The target was a CTLH domain-containing protein from green plants (Viridiplantae), possibly just one domain of the full protein. Its binding site was a largely helical surface, with hydrophobic side chains bordered by charged and polar ones.

Target sequence: MSLEIEATDVIKIILQFCKENSLTNSFNALQNECQVSLNTVESVESFVADINSGRWDQVLPTVAQLKLPRNKLEDLYEQVVMEMIELREVDTARAMLRQTQVFNRMKQEEPDRFLRLEHLCGRTYFDIREVYGSTPKDKRRAQIAHLGEALKWSFDHHDTRY

The starting design was a 93-residue minibinder: MDDDDDDDPPEDDEEKLKRKLRSKMIYAILKFADFINEDDEGDGPLDPEEREKVLDEFLAYFERVKKPADKLDAEEFREAYDEFYKLLEKFLQ

This is the structural model for those sequences.
Amino acid sequence: MSLEIEATDVIKIILQFCKENSLTNSFNALQNECQVSLNTVESVESFVADINSGRWDQVLPTVAQLKLPRNKLEDLYEQVVMEMIELREVDTARAMLRQTQVFNRMKQEEPDRFLRLEHLCGRTYFDIREVYGSTPKDKRRAQIAHLGEALKWSFDHHDTRY
Amino acid sequence: MDDDDDDDPPEDDEEKLKRKLRSKMIYAILKFADFINEDDEGDGPLDPEEREKVLDEFLAYFERVKKPADKLDAEEFREAYDEFYKLLEKFLQ
Repeated sequence: MSLEIEATDVIKIILQFCKENSLTNSFNALQNECQVSLNTVESVESFVADINSGRWDQVLPTVAQLKLPRNKLEDLYEQVVMEMIELREVDTARAMLRQTQVFNRMKQEEPDRFLRLEHLCGRTYFDIREVYGSTPKDKRRAQIAHLGEALKWSFDHHDTRY
Repeated sequence: MDDDDDDDPPEDDEEKLKRKLRSKMIYAILKFADFINEDDEGDGPLDPEEREKVLDEFLAYFERVKKPADKLDAEEFREAYDEFYKLLEKFLQ
């Protein structure tokens, strides 16, 4: 069984070693010199807890550092929009739908999904069953928090702690 | 003078202001994250060197102001939002 190893994969293993062993100066220097970054989070538990608590102002900066599958990013943004609608911040929710690349892509590729969100923004009242359907908010957040499990595998060669 | 007995808690008006400011902050962060996002195939609006520079400044801001949004009062939210918006304009011009 042959293993194809790219130079960037070796650099990522070294970066992971530096990060796991708190070699911060070496991590920053190597990342800057090699122009390579990891696709991981510092604490999966904190990331999951933030999602489950709806702390989107903490979640989104972490997400910005990551290269996520498009469908996972769509699920996250959709949940943020739905929670804005629940909070009656409809103007904010509408701005998200109309002024972001993720929702522009959703509009083209999944028009029924996009139109449902636009329809919810047009309501004069909040109806929890219409917004969340049969899946409560807590369970939707937990489904999104499963993203944290995928992130611990985004660069999965081995634990490098010494 | 017992203004506490006469009041509904002023929390409805202040809570409404905090909710609106927090929502604007979340939107601004989401728009910034959307601007610098790359998918798992590496597609995104910025080249890698430009993205890394922008991301470094964005994250440095968050390290300086490391407070959960639920622990800020409305004036603290307004100040944080104004500072972040200036940072956002710097990158989106």

The binder's first helix lay across target Trp56, Leu60, Tyr77, Met84 and Met96, with Asp57, Glu89 and Gln99 alongside. Its second helix met target Pro61 and Gln65, and the acidic loop between the helices approached target Arg70. All structures and binding effects described here were predicted, and none was measured. Each variant was compared with the parent sequence, the best design up to that point.

## Variant 1: Arg22Tyr

Binder Arg22, in the first helix, formed a salt bridge with target Asp57 and a hydrogen bond to the Gly54 backbone. With tyrosine there, the modelled interface improved, and Arg22Tyr entered the parent sequence. The binder settled differently, with Tyr22 hydrogen-bonding to the backbone of target Gly54 and Trp56 and resting against Asp57, Met84 and Leu87. A ring that buried surface while still offering a polar tip probably outweighed the lost salt bridge.

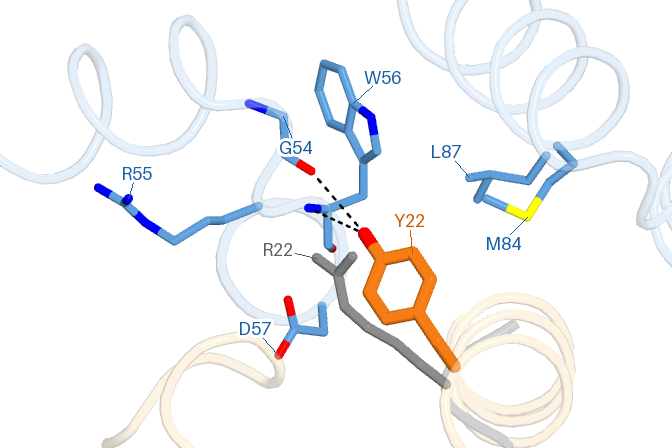
Arg22Tyr near target Gly54, Trp56, Asp57, Met84 and Leu87, with the old side chain gray, the new one orange and target residues blue. In every panel, a dashed line is a polar contact in that particular model; the text goes by what most predictions agree on, which may be fewer bonds.

## Variant 2: Ile26Leu

One turn along the helix, binder Ile26 sat against target Trp56, Asp57 and Leu60. Leucine was predicted to be neutral and was not kept. It retained those neighbours and reached target Met84, while binder Tyr22 lost touch with Met84 and Leu87. The two similarly sized side chains seemed interchangeable.

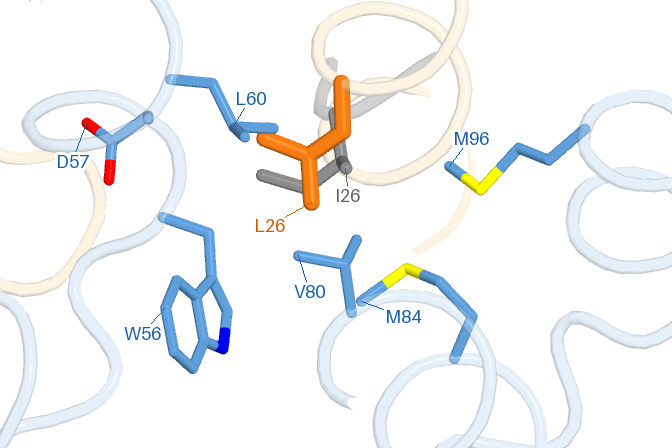
Ile26Leu among target Trp56, Asp57, Leu60 and Met84.

## Variant 3: Ile26Trp

The same isoleucine, beside target Trp56, Asp57 and Leu60, became tryptophan. The modelled interface deteriorated sharply. Trp26 reached target Val80, Glu83, Met84 and Leu87 but left Leu60, and binder Tyr22 lost its hydrogen bond to Gly54. The large ring probably disturbed the surrounding fit, so touching more residues was no advantage.

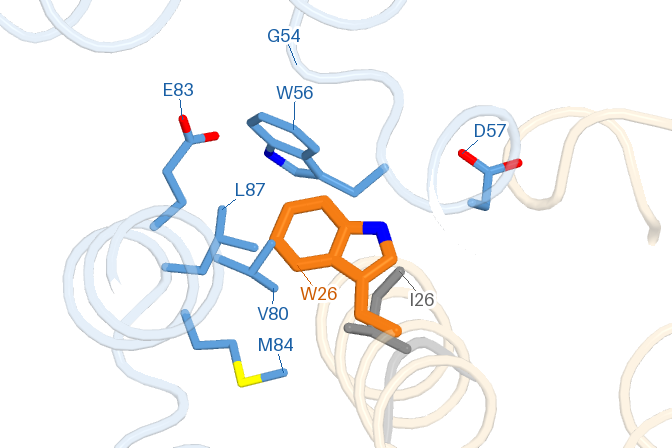
Ile26Trp with target Trp56, Asp57, Val80, Glu83, Met84 and Leu87.

## Variant 4: Asp3Ser/Phe62His

Binder Asp3, in the N-terminal tail, had no lasting target contact, whereas Phe62 in the second helix leaned on target Pro61. The pair was predicted to be deleterious. Ser3 stayed free and His62 still met Pro61, but the binder moved and its Tyr22 lost the bond to target Trp56. A more polar ring may have suited the proline less well, although the mutations were not separated.

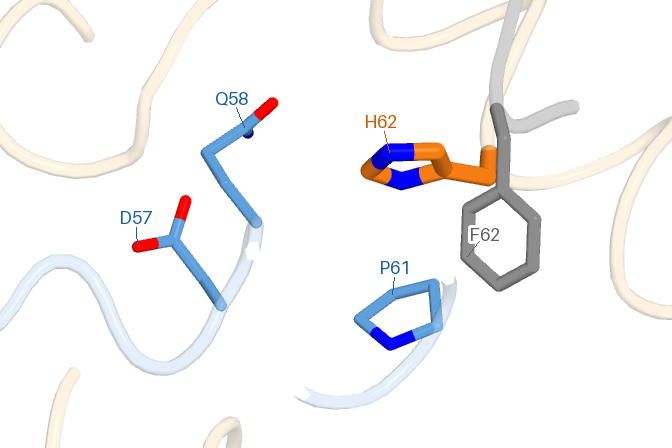
Phe62His beside target Asp57, Gln58 and Pro61.

## Variant 5: Ser23Asn/Asp34Tyr

Both positions lay in the binder's first helix: Ser23 hydrogen-bonded to target Glu89 and Thr92, while Asp34 touched Thr100 and bonded to the Gln101 backbone. Together the mutations were predicted to be strongly deleterious. No reliable bound arrangement emerged, so there were no new contacts to interpret. Either larger side chain could have crowded its site.

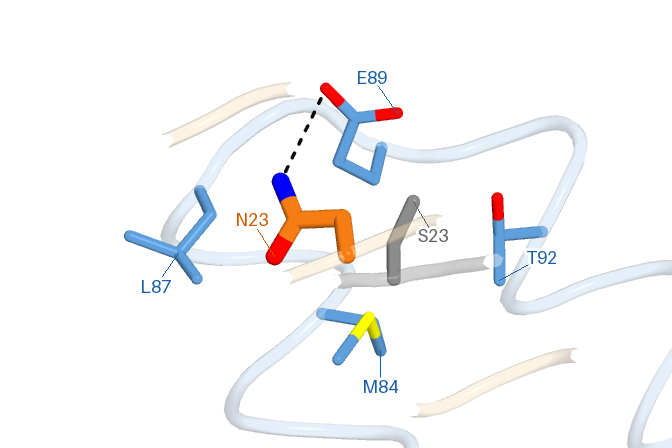
Ser23Asn near target Met84, Leu87, Glu89 and Thr92.

## Variant 6: Glu38Lys

Binder Glu38, in the loop after the first helix, only grazed target Gln101. When its charge was reversed, the modelled interface deteriorated. Lys38 remained just as peripheral, while binder Lys31 lost a hydrogen bond to the target Gln99 backbone. Local contacts explained little, though a less acidic loop might have been a poorer match for target Arg70 and Arg105.

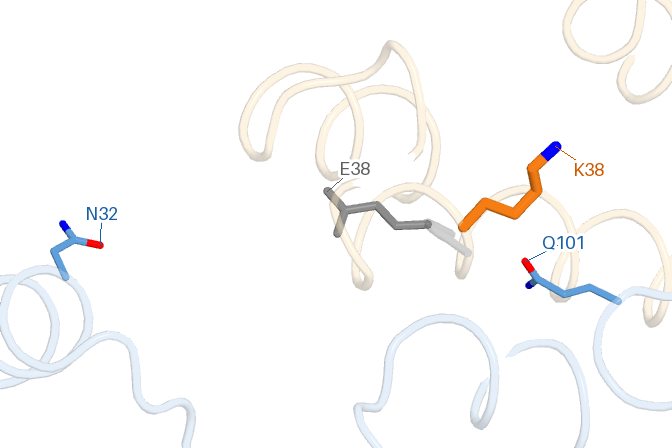
Glu38Lys with target Asn32 and Gln101.

## Variant 7: Phe62Gln

Binder Phe62, which rested on target Pro61, was changed to glutamine. This mutation was predicted to be deleterious. Gln62 still reached Pro61, but binder Tyr22 lost its bond to target Trp56 and its contacts with Asp57 and Met84. As with histidine, a polar replacement may have supported this parent's arrangement less well than phenylalanine did.

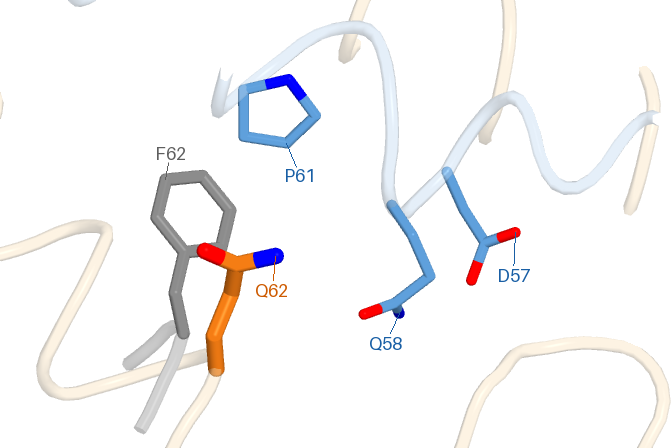
Phe62Gln beside target Asp57, Gln58 and Pro61.

## Variant 8: Asp2Glu

Binder Asp2 lay in the acidic tail without a stable target partner. Glutamate left the modelled interface essentially unchanged and was not adopted. Glu2 found no partner either, as might be expected of a charge-preserving swap away from the site.

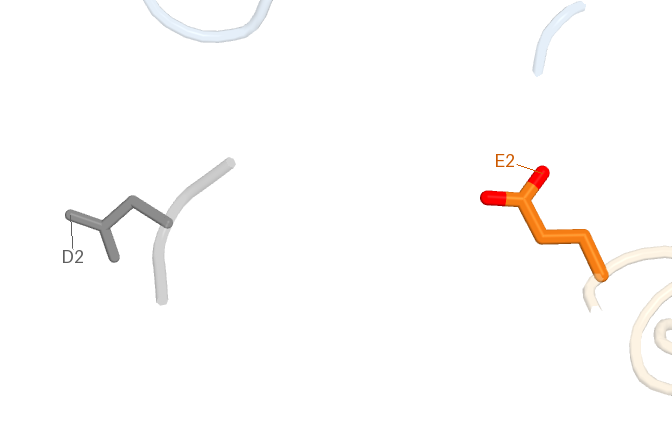
Asp2Glu, with the old binder superimposed on the new pose and no target residue near enough to draw.

## Variant 9: Arg19Ile

In the first helix, binder Arg19 lay against target Leu87 and Glu89 and formed a salt bridge with the latter. The modelled interface deteriorated with isoleucine. Ile19 touched both residues but could not pair with the glutamate's charge, which was the likely cost.

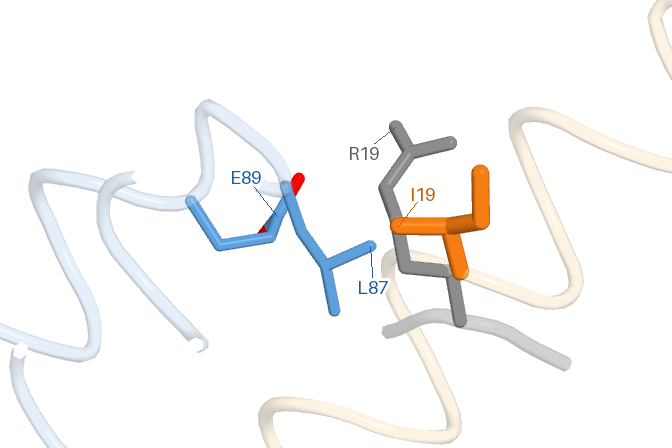
Arg19Ile against target Leu87 and Glu89.

## Variant 10: Glu38Met

Binder Glu38, on the fringe of target Gln101, was next replaced by an uncharged residue. Methionine was predicted to be deleterious. It made fuller contact with Gln101, yet binder Tyr22 lost its bond to target Trp56, and binder Ile26 left Leu60. Lysine and methionine both removed a negative charge, suggesting that the charge mattered more than local packing.

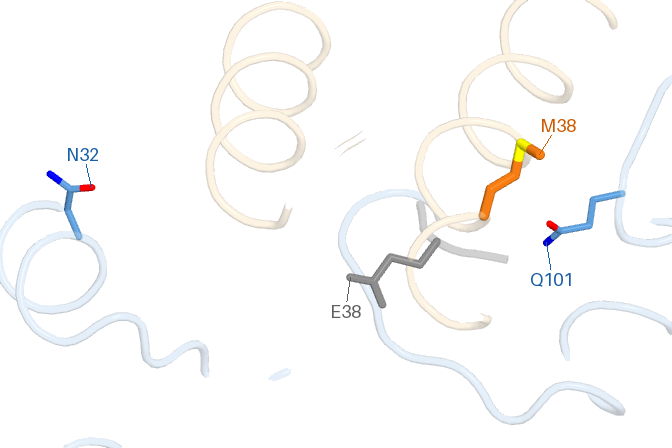
Glu38Met with target Asn32 and Gln101.

## Variant 11: Lys66His/Pro68Tyr

In the loop after the binder's second helix, Lys66 brushed target Gln58, and Pro68 sat against Arg55 and Gln58. With both mutated, the modelled interface deteriorated. His66 gained hydrogen bonds to target Asp57 and Gln58, but Tyr68 held no lasting contact, and the repositioned binder lost both bonds from Tyr22 to the target backbone. The rigid proline may have shaped this loop, though neither mutation was tried alone.

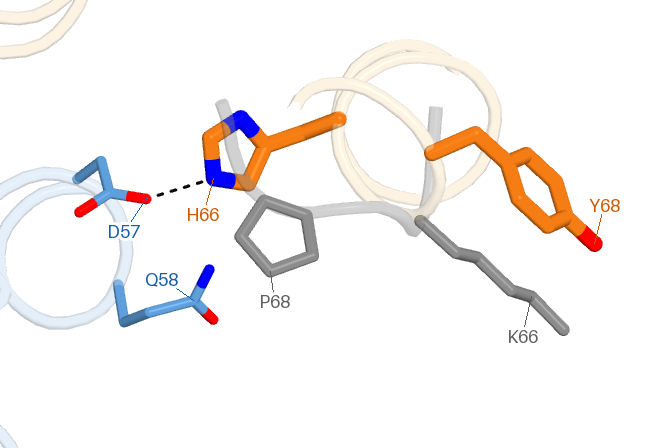
Lys66His/Pro68Tyr near target Asp57 and Gln58, with the old binder superimposed on the new pose.

## Variant 12: Ser23Ala/Tyr27Phe

These mutations removed two binder hydroxyls. Ser23 hydrogen-bonded to target Glu89 and Thr92, and Tyr27 bonded to Gln99 while lying against Ala95, Met96 and Gln99. The combination was predicted to be neutral, and the parent sequence stood. Ala23 and Phe27 kept the packing without the hydrogen bonds, suggesting that shape counted for more than polarity here.

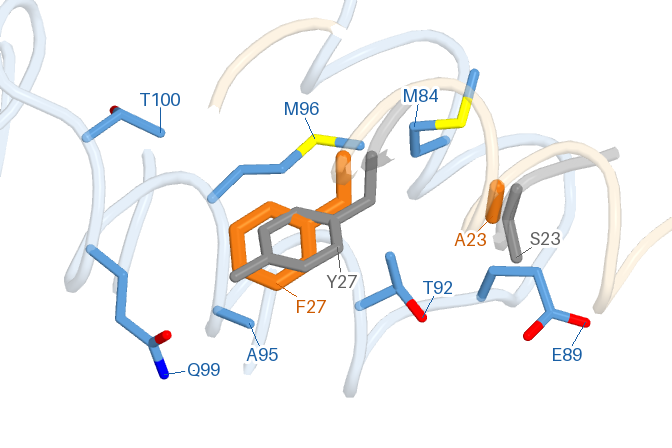
Ser23Ala/Tyr27Phe with target Glu89, Thr92, Ala95, Met96 and Gln99.

## Variant 13: Lys67His

Binder Lys67, in the loop after the second helix, used its backbone to hydrogen-bond to target Gln58. Histidine made no appreciable difference to the modelled interface and was not retained. His67 only skimmed Gln58, so the bond at this edge appeared dispensable.

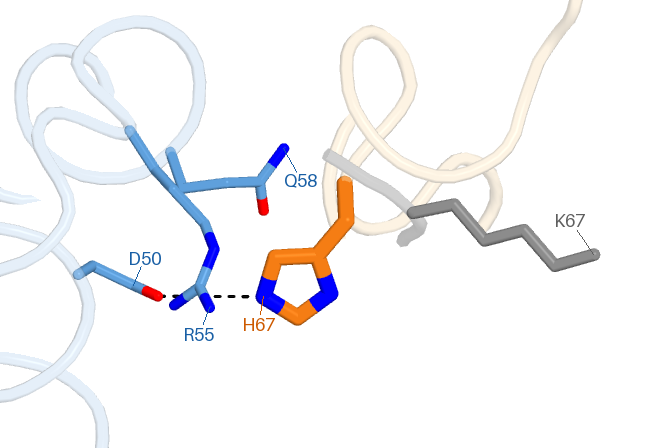
Lys67His near target Asp50, Arg55 and Gln58.

## Variant 14: Leu30Met/Phe62Gln

Binder Leu30, in the first helix, nestled among target Leu60, Tyr77, Met96 and Thr100, while Phe62 rested on Pro61. The pair was predicted to be beneficial, and both mutations joined Arg22Tyr in the parent sequence. Met30 kept leucine's neighbours and added target Val80, whereas Gln62 drew back to the edge of Pro61.

Because Phe62Gln alone had been predicted to be deleterious on the same parent, the gain probably came from Met30, by itself or in concert with Gln62. Its flexible, unbranched chain may have filled the hydrophobic pocket better. Merely reaching Val80 was not enough, since Leu30 had done so in several rejected variants.

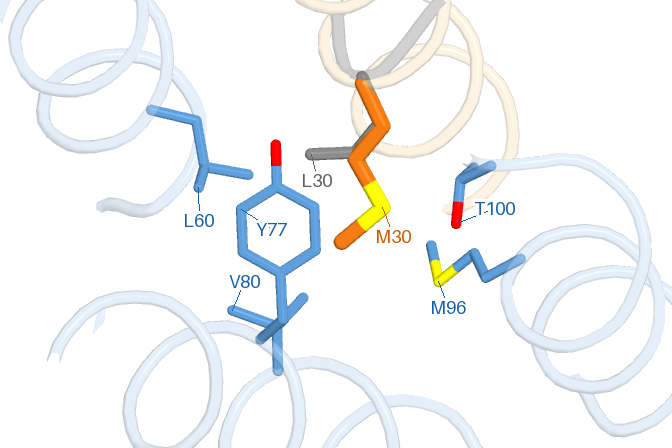
Leu30Met among target Leu60, Tyr77, Val80, Met96 and Thr100.

## Variant 15: Leu55Phe

Binder Leu55, in the second helix, lay against target Gln65. With phenylalanine, the modelled interface deteriorated markedly. Phe55 still met Gln65, while binder Asn37 lost its hydrogen bond to the target Ala64 backbone. The ring may have been too bulky, but these modest contact changes did not explain so large an effect.

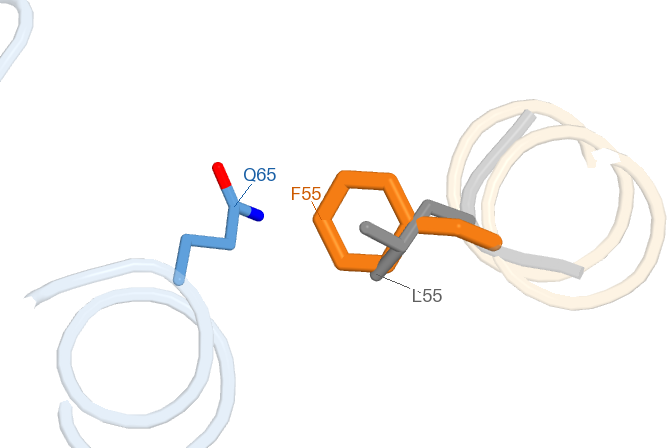
Leu55Phe beside target Gln65.

## Variant 16: Ser23Leu/Ala69Lys

Binder Ser23 touched target Glu89 and hydrogen-bonded to Thr92, while the backbone of loop residue Ala69 bonded to target Asp57. The double mutation was predicted to be highly deleterious. Leu23 left Thr92 for Met84, and although Lys69 formed a salt bridge with Asp57, binder Pro68 and Asp70 lost their packing against target Arg55. Alanine had been tolerated at position 23, unlike the variants carrying asparagine or leucine, which suggested limited room there. Each came with a second mutation, however, so the cause remained uncertain.

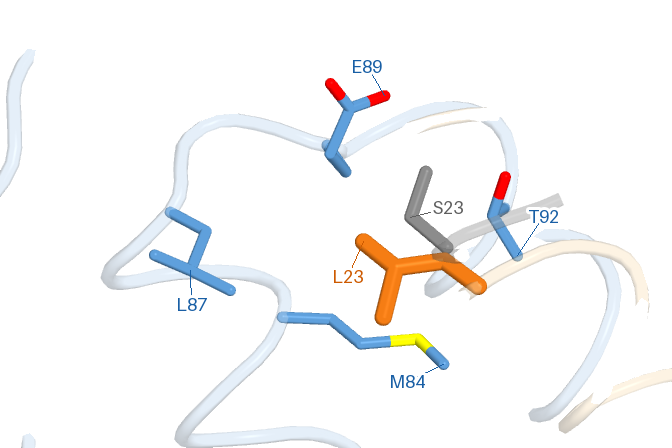
Ser23Leu near target Met84, Leu87, Glu89 and Thr92.

## Variant 17: Lys24Gln/Leu59Tyr

Binder Lys24 in the first helix scarcely reached target Thr92, and Leu59 in the second had no persistent target contact. These mutations were predicted to be neutral and were not carried forward. Gln24 stayed marginal, while Tyr59 leaned on target Gln65 and hydrogen-bonded to it. An exposed bond like this may gain little over bonding to water.

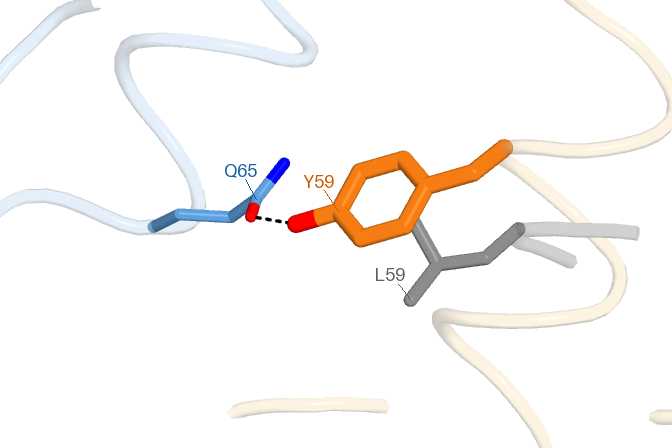
Leu59Tyr beside target Gln65.

## What the target wanted from a binder

The best design carried Arg22Tyr/Leu30Met/Phe62Gln. Its interface was confidently modelled and predicted to be much better than the starting one.

Final sequence: MDDDDDDDPPEDDEEKLKRKLYSKMIYAIMKFADFINEDDEGDGPLDPEEREKVLDEFLAYQERVKKPADKLDAEEFREAYDEFYKLLEKFLQ

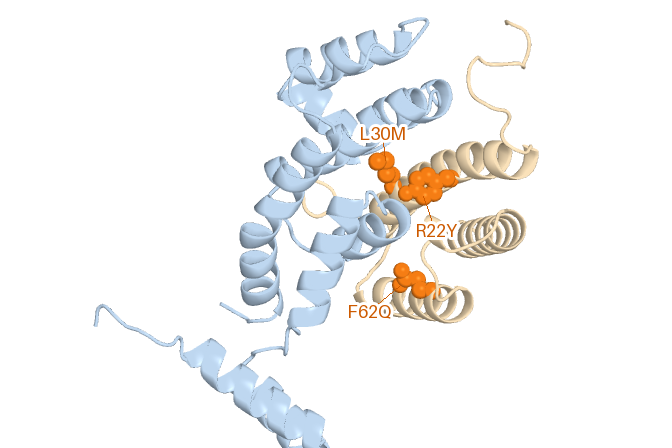
The final complex, with the target pale blue, the binder pale orange and side chains that differ from the start as orange spheres.

The predictions favored an interface carried by the binder's first helix. They preferred tyrosine at position 22, bonding to the backbone of target Gly54 and Trp56, and a medium-sized aliphatic residue at 26, against Trp56. Methionine at 30, tested only with Gln62, appeared to suit the pocket around target Leu60, Tyr77, Val80 and Met96. A small residue at 23 and an aromatic one at 27 fitted even without their hydroxyls.

Around that core, the predictions favored arginine at binder position 19 near target Leu87 and Glu89, glutamate at 38 in the acidic loop, and leucine at 55 against target Gln65. They argued against bulky rings at 26 and 55, a polar residue at 62 on its own and, less certainly, enlarging 23 or 34 or replacing Pro68. Extra hydrogen bonds and salt bridges at the rim brought no predicted gain in the variants that made them, so the fit of the central helix came first.